# Mutating a minibinder against a STAS/SEC14 domain protein

The surface this binder covers is mostly helical, with a short strand and some loops along its edge. It mixes greasy side chains with polar groups and exposed backbone, and it belongs to a STAS/SEC14 domain-containing protein from a Gammaproteobacteria bacterium.

Target sequence: MIERNVYNKGQLIVTRLSGKVHGQEIFDHLFWLIDSHNIGEVKSNYDQVVYAEDIESITIDEADVHRIMEVSTGLGQARGRFRTAIVGVEPFGVKLAQLYQSLSQDAEREVELCDDLASAFAWLRYENPDPEKYR

Starting binder: SEVPRFAEGLDLSLDKDGNPVIIVTDPDTGELLYKEIVKKSEAKSPFDLQMRVLKSVLLAMVEWQKAQQ

Here is the predicted structure of the unmutated complex.
């Protein structure tokens, strides 16, 4: 499952991954990001927290990969610098984030692996937008 | 938790020219399931390079899932 919440008038997005994750959900989330930016509900220089809880599986096929990549090109348009804090991801996500950090000192997207949600919000310089939900 | 077997066989590295190298092996048998070198020179931007790496990792996951069947 992929869930999302928008805070600070589109400046902060918190994305939660849990349980069974399908390629269609990854596509739908990315499409939602592009659409929300186009209608002005998410800012072009948004910050994001991505956190995982008890991921059971990720199911994806080749058609899903192609759809995800097509929609992802819309995210690469000229934007201000934006930051992604990553929490609780599984070991492959850690490996991916570490490779991104080694490639991307000057990338439009800064990526940081954080130990917990408190560290993620601190790195992004936000107060926790929902302390009951994000403990 | 999670499905850790894909990650256990996943190797993400840089070659001598700074090109991302994506390798997946079966952690039980050592069989090579996927290999790709993502050419840094073909990327249009640092973000495009990140997306090309993501694509390769997702395709590697597809090949790994096929091998589990």

The 69-residue minibinder meets this surface with its first helix, its strands and its second helix. All structures and outcomes here come from computational prediction, with the interface assessed in models and nothing measured. Each variant is built on the incumbent, the best design so far, and compared with it. Mutations always refer to the binder.

1. Is Gln50Leu predicted to enhance affinity, reduce it or leave it alone? It comes out neutral. Gln50, in the binder's second helix, lies against the target's Tyr100 and makes a hydrogen bond involving backbone there. Leucine keeps the contact with Tyr100 but loses the bond, which suggests that this bond is dispensable. The starting design remains the incumbent.

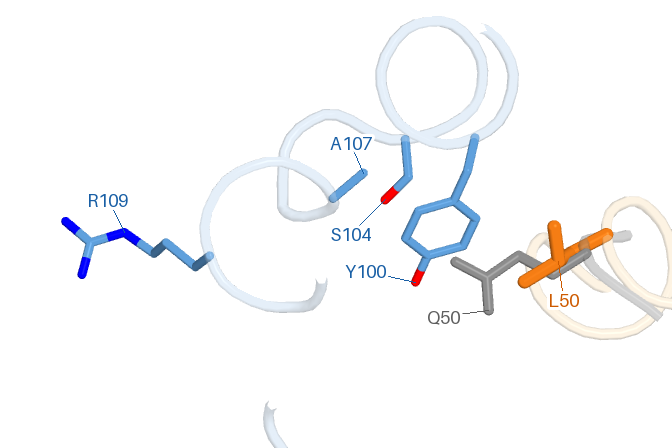
Gln50Leu near Tyr100, Ser104, Ala107 and Arg109, with the old side chain in gray, the new one in orange and target residues in blue. In every panel, a dashed line is a polar contact in that particular model; the text goes by what most predictions agree on, which may be fewer bonds.

2. Would the Leu58Phe variant lose its grip on the target? No, its predicted grip stays about the same. Leu58, in the second helix, nestles among the target's Ile60, Val65 and Ile68. Phenylalanine keeps the first two and exchanges Ile68 for Ile26. This greasy patch seems to accept either hydrophobic shape, and leucine stays.

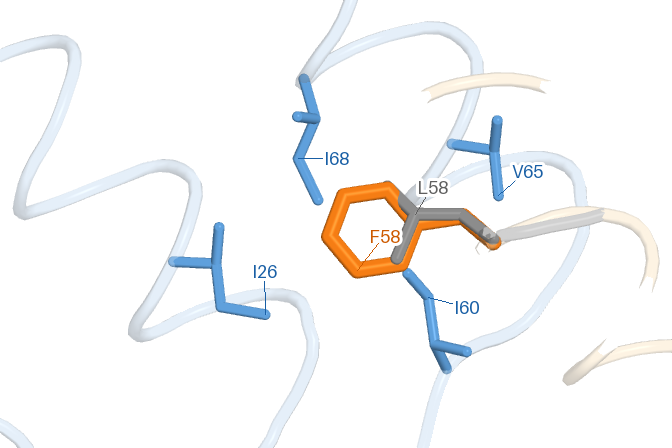
Leu58Phe among the target's Ile26, Ile60, Val65 and Ile68.

3. What does Met51Gln do to binding? Predicted binding becomes stronger. Met51, in the second helix, simply rests on the target's Ser72. Glutamine touches the target's Met69 and Thr73 and hydrogen-bonds to Ser72, Thr73 and Arg109. An amide is a natural partner for hydroxyl groups, which probably helps, though the binder's Ser1 and Glu2 also gain hydrogen bonds to target backbone. This variant becomes the incumbent.

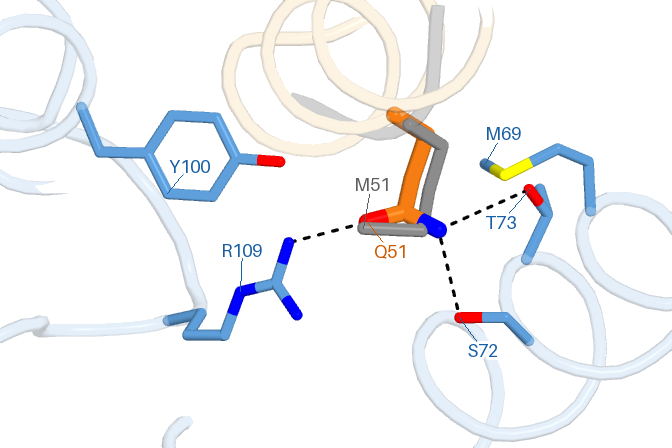
Met51Gln with the target's Met69, Ser72, Thr73, Tyr100 and Arg109.

4. Does binding survive Leu12Ile intact? Yes, in the model it is essentially unchanged. On the binder's first strand, both isomers reach the target's Lys95, Leu96 and Leu99, so the position of the branch appears to matter little. The binder's Gln51 loses its bond to the target's Arg109 without evident cost. The mutation is not kept.

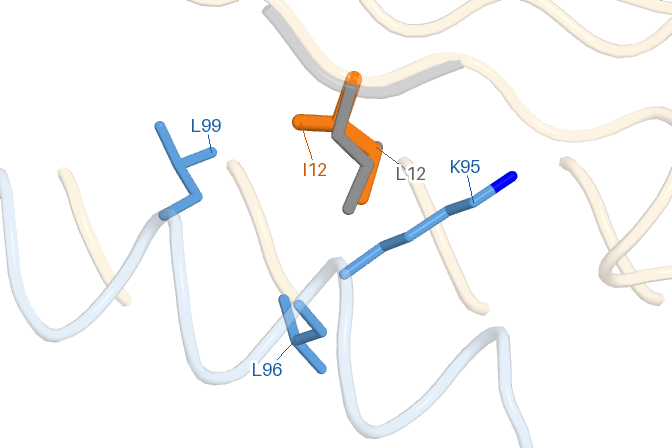
Leu12Ile against the target's Lys95, Leu96 and Leu99.

5. Does Phe47Met count as affinity-enhancing, affinity-reducing or neutral? The prediction is neutral. Phe47, in the second helix, spreads across the target's Thr73, Gly76, Gln77, Glu108 and Arg109, whereas methionine only grazes the last two. Giving up so much contact might be expected to hurt, and the contacts do not explain why it doesn't. The incumbent keeps phenylalanine.

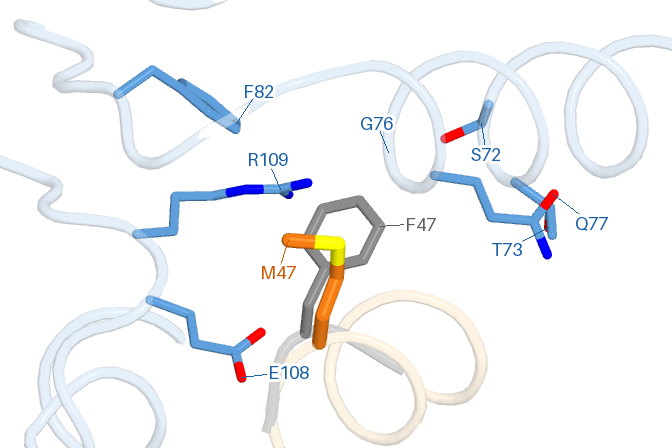
Phe47Met near target residues including Thr73, Gly76, Gln77, Glu108 and Arg109.

6. If Gln50Arg were made, would the binder's hold loosen? No, it is predicted to tighten. Arginine preserves both the contact and the backbone hydrogen bond with the target's Tyr100. It also brings a positive charge close to the target's Arg109, which the binder's Gln51 stops bonding to, while the binder's Val3 picks up the target's Ile55. These changes offer no clear reason for the gain. The incumbent is now Gln50Arg+Met51Gln.

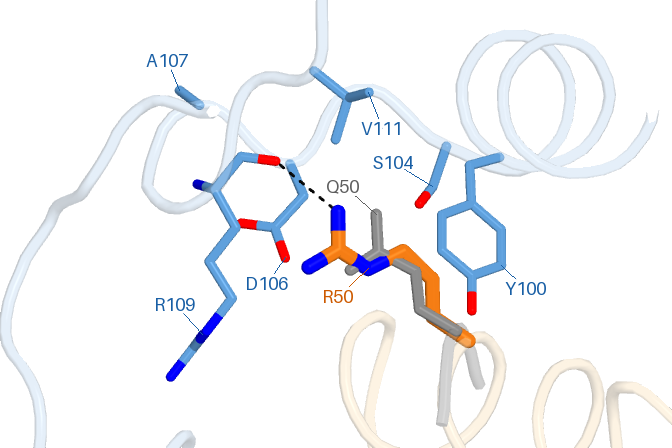
Gln50Arg with the target's Tyr100, Ser104, Asp106, Ala107, Arg109 and Val111.

7. What consequence does Glu2Gln have for binding? None to speak of is predicted. Glu2, in the binder's first helix, shares a backbone-to-backbone hydrogen bond with the target's Glu56, and glutamine merely brushes that residue. Neither the bond nor the negative charge seems essential here. The incumbent stands.

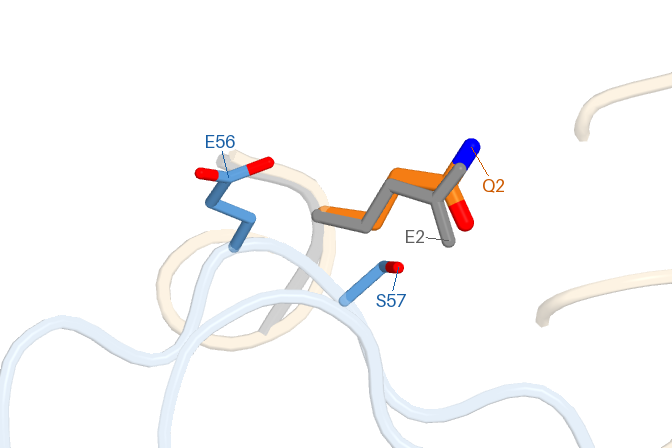
Glu2Gln beside the target's Glu56 and Ser57.

8. Does binding hold up under Thr25Arg? Yes, the modelled binding is much as before. Position 25 is on the binder's second strand, and neither threonine nor the longer, charged arginine makes a lasting contact with the target. With no partner in reach, the added charge presumably has little to act on. Threonine stays.

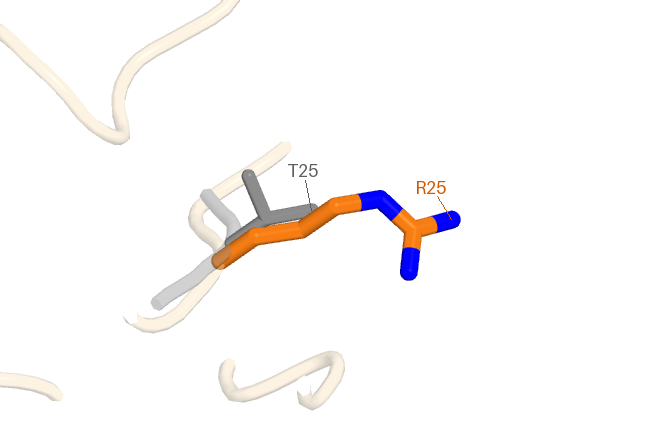
Thr25Arg, with no target residue close enough to be drawn.

9. Would Glu2Ala raise affinity, lower it or do neither? Neither, by prediction. Like glutamine before it, alanine loses the backbone bond to the target's Glu56 and hardly meets that residue. Since a methyl group serves about as well as glutamate, this side chain probably contributes little. The mutation is set aside.

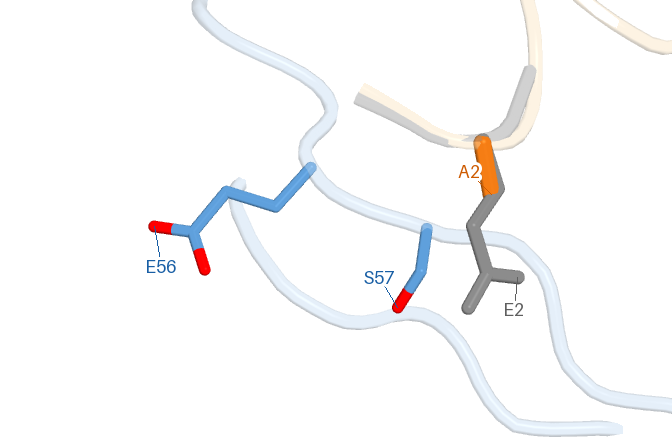
Glu2Ala beside the target's Glu56 and Ser57.

10. Would a Leu10Tyr binder lose grip? Yes, its predicted grip loosens. Leu10, on the first strand, sits against the target's Phe92 and bonds through its backbone to Lys95. Tyrosine keeps both and leans on Lys95 as well, but the binder's nearby Ala7 loses its contact with the target's Pro91 and its own hydrogen bond to Lys95. The larger ring may be prying the first helix away from the surface. Leucine is retained.

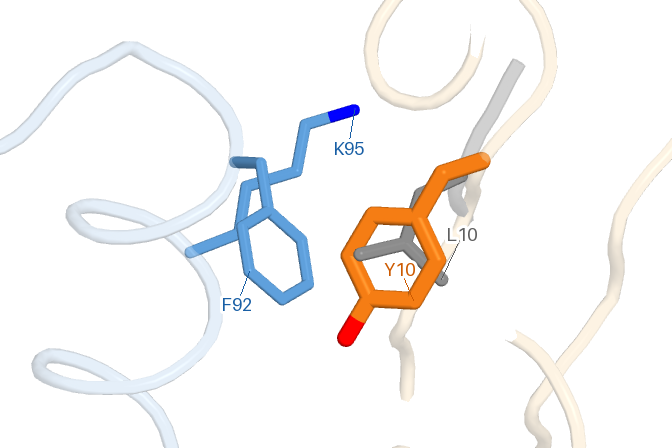
Leu10Tyr with the target's Phe92 and Lys95.

11. How does Leu14Phe affect binding? The computed binding is about the same. Leu14, on the first strand, touches the target's Leu99, and phenylalanine extends that reach to Ser102 and Leu103. Meanwhile the binder's Leu12 lets go of the target's Leu96, and its Pro20 lets go of Leu103. The ring seems to redistribute contact without improving the fit, so the incumbent is unchanged.

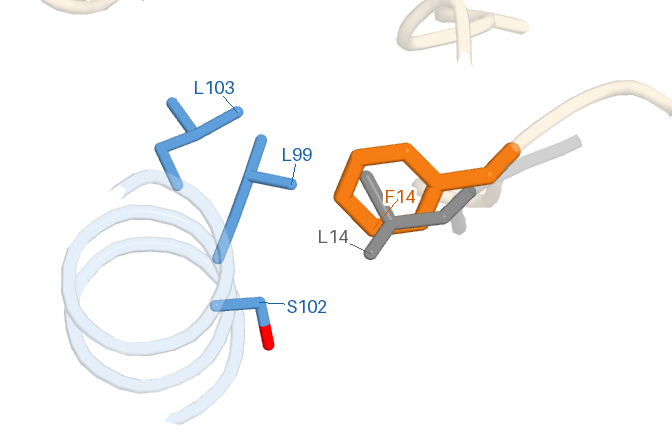
Leu14Phe against the target's Leu99, Ser102 and Leu103.

12. Does binding come through Lys66Pro intact? No, it is predicted to weaken. Lys66, near the end of the second helix, only skims the target's Glu62, and proline has no stable contact. That small loss is an unconvincing cause. Proline lacks the backbone NH needed for helical hydrogen bonding, so it may disturb the helix just beside the binder's Gln65, which bonds to target backbone. The variant is dropped.

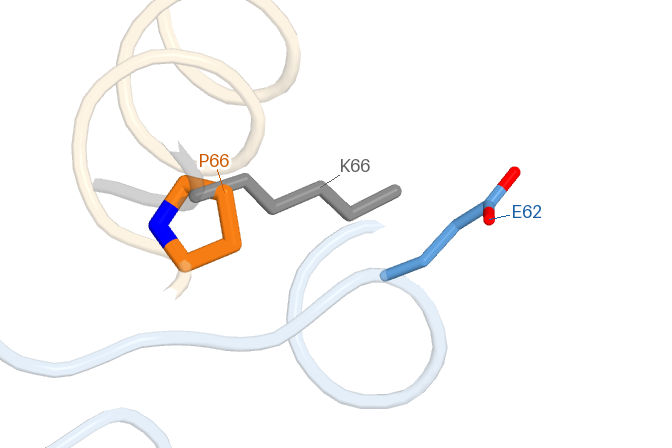
Lys66Pro near the target's Glu62.

13. Is Leu49Gln a gain, a loss or a draw for affinity? The model calls it a draw. Leu49, in the second helix, contacts the target's Leu103, while polar glutamine finds no steady partner. The binder's Val53 gains the target's Leu99 and Leu103, perhaps compensating, although its Arg50 loses touch with Tyr100 on the target. Leucine remains in place.

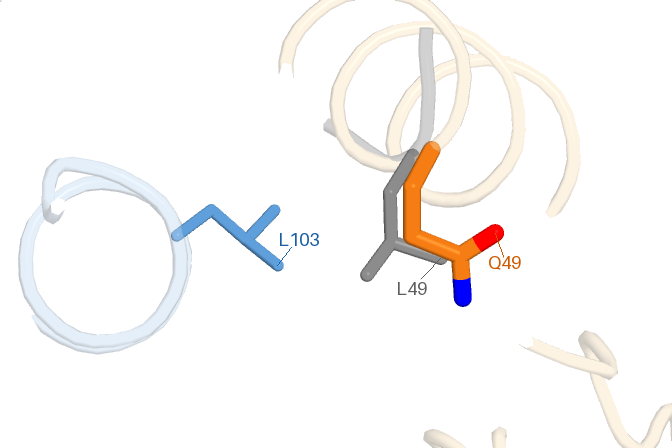
Leu49Gln near the target's Leu103.

14. Would Pro4Asp cost the binder its grip? No, the predicted grip tightens. Pro4, in the first helix, has no regular contact with the target. Aspartate settles against the target's Pro91, despite lying near the like-charged Glu90. The binder's Val3 also gains a backbone-to-backbone bond with the target's Glu56, and its Val57 meets the target's Phe92. Replacing rigid proline may let this end of the chain seat better. The mutation joins the incumbent.

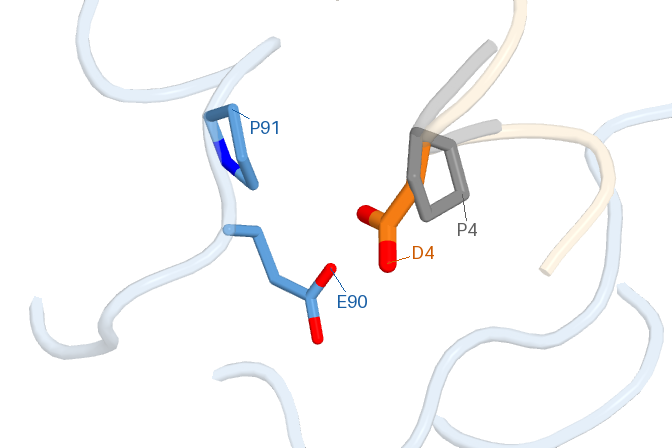
Pro4Asp with the target's Glu90 and Pro91.

15. What follows for binding from Leu59Ile? Little or nothing, according to the prediction. Leu59, in the second helix, lies on the target's Val65, which isoleucine scarcely reaches. That contact appears to be a minor one, and the mutation is not carried forward.

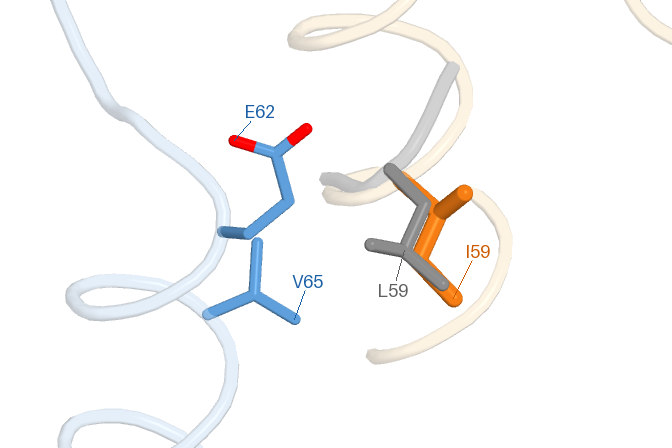
Leu59Ile near the target's Glu62 and Val65.

16. Is binding preserved with Leu59Phe? Yes, it is predicted to stay level. Phenylalanine keeps leucine's contact with the target's Val65 and adds Glu62 and His66. Neither shrinking nor widening this footprint makes a clear difference, which suggests a tolerant position. The incumbent keeps leucine.

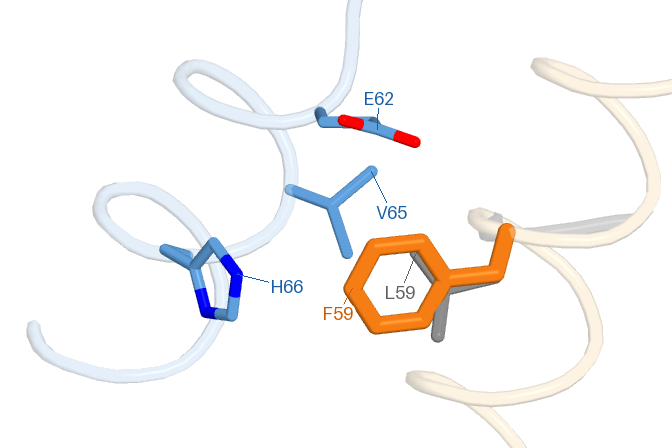
Leu59Phe against the target's Glu62, Val65 and His66.

17. With Pro4Asp now in place, is Leu10Tyr affinity-enhancing, affinity-reducing or neutral? It is predicted to reduce affinity sharply. Where leucine holds the target's Phe92 and Lys95, tyrosine leaves both for Leu99, and the binder shifts position. Its Ser1 and Glu2 lose the target's Glu56, and its Ser1 ends up at Phe92 instead. Both tyrosine variants suggest that the ring fits poorly into the arrangement leucine supports. The incumbent is unchanged.

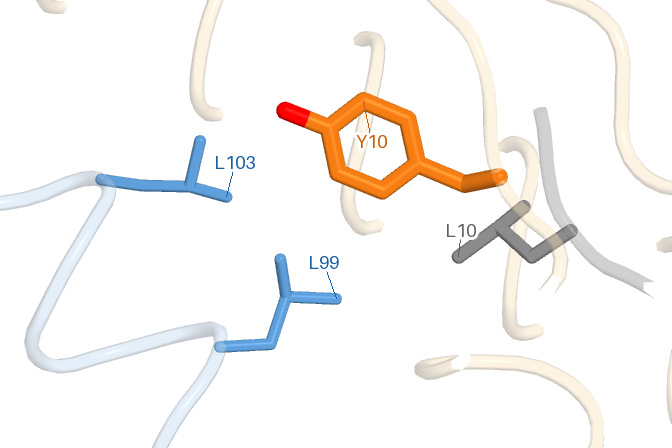
Leu10Tyr, with the old binder laid onto the new pose, near the target's Leu99 and Leu103.

The best design overall is Pro4Asp+Gln50Arg+Met51Gln. Its predicted binding is far better than that of the starting design, and its interface is modelled with confidence.

Final binder: SEVDRFAEGLDLSLDKDGNPVIIVTDPDTGELLYKEIVKKSEAKSPFDLRQRVLKSVLLAMVEWQKAQQ

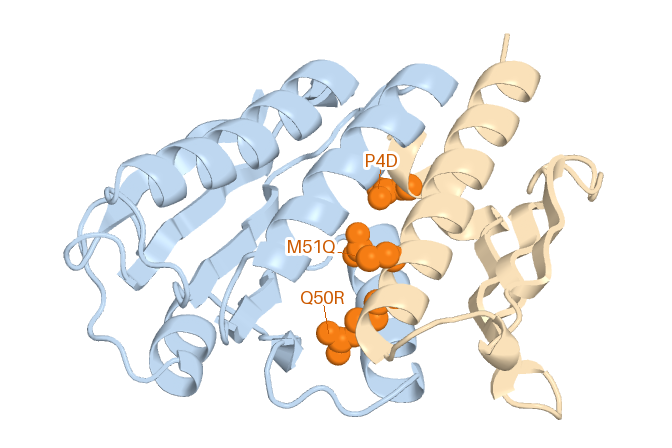
The whole final complex, with the target in pale blue, the binder in pale orange and the side chains that differ from the start as orange spheres.

So what does this target want from a binder? The predictions favor hydrophobic side chains over its greasy patches. Binder residues Val3, Phe6, Ala7, Leu10, Val57 and Met61 gather around the target's Phe92. Binder residues Leu58, Met61 and Val62 cover the target's Ile60, and Leu12, Leu14, Pro20 and Leu49 cover its Leu99 and Leu103. Many of these were never mutated, so their importance is inferred from contacts alone.

Polar groups are favored where they have partners. Glutamine at binder position 51 suits the target's Ser72 and Thr73. Arginine at 50 lies along the target's Tyr100 and, in the final model, bonds to the backbone of Arg109. Aspartate is preferred to proline at binder position 4, where the neighboring Glu2 and Val3 pair with the backbone of the target's Glu56. The binder's Gln65 adds a bond to the backbone of the target's Ile60.

Binder positions 2, 12, 14, 25, 47, 49, 58 and 59 tolerate the substitutions tried, and extra aromatic bulk at 14, 58 or 59 brings no predicted gain. The models argue against proline at 66 in the second helix and, above all, against tyrosine at 10, where they favor keeping leucine beside the target's Phe92.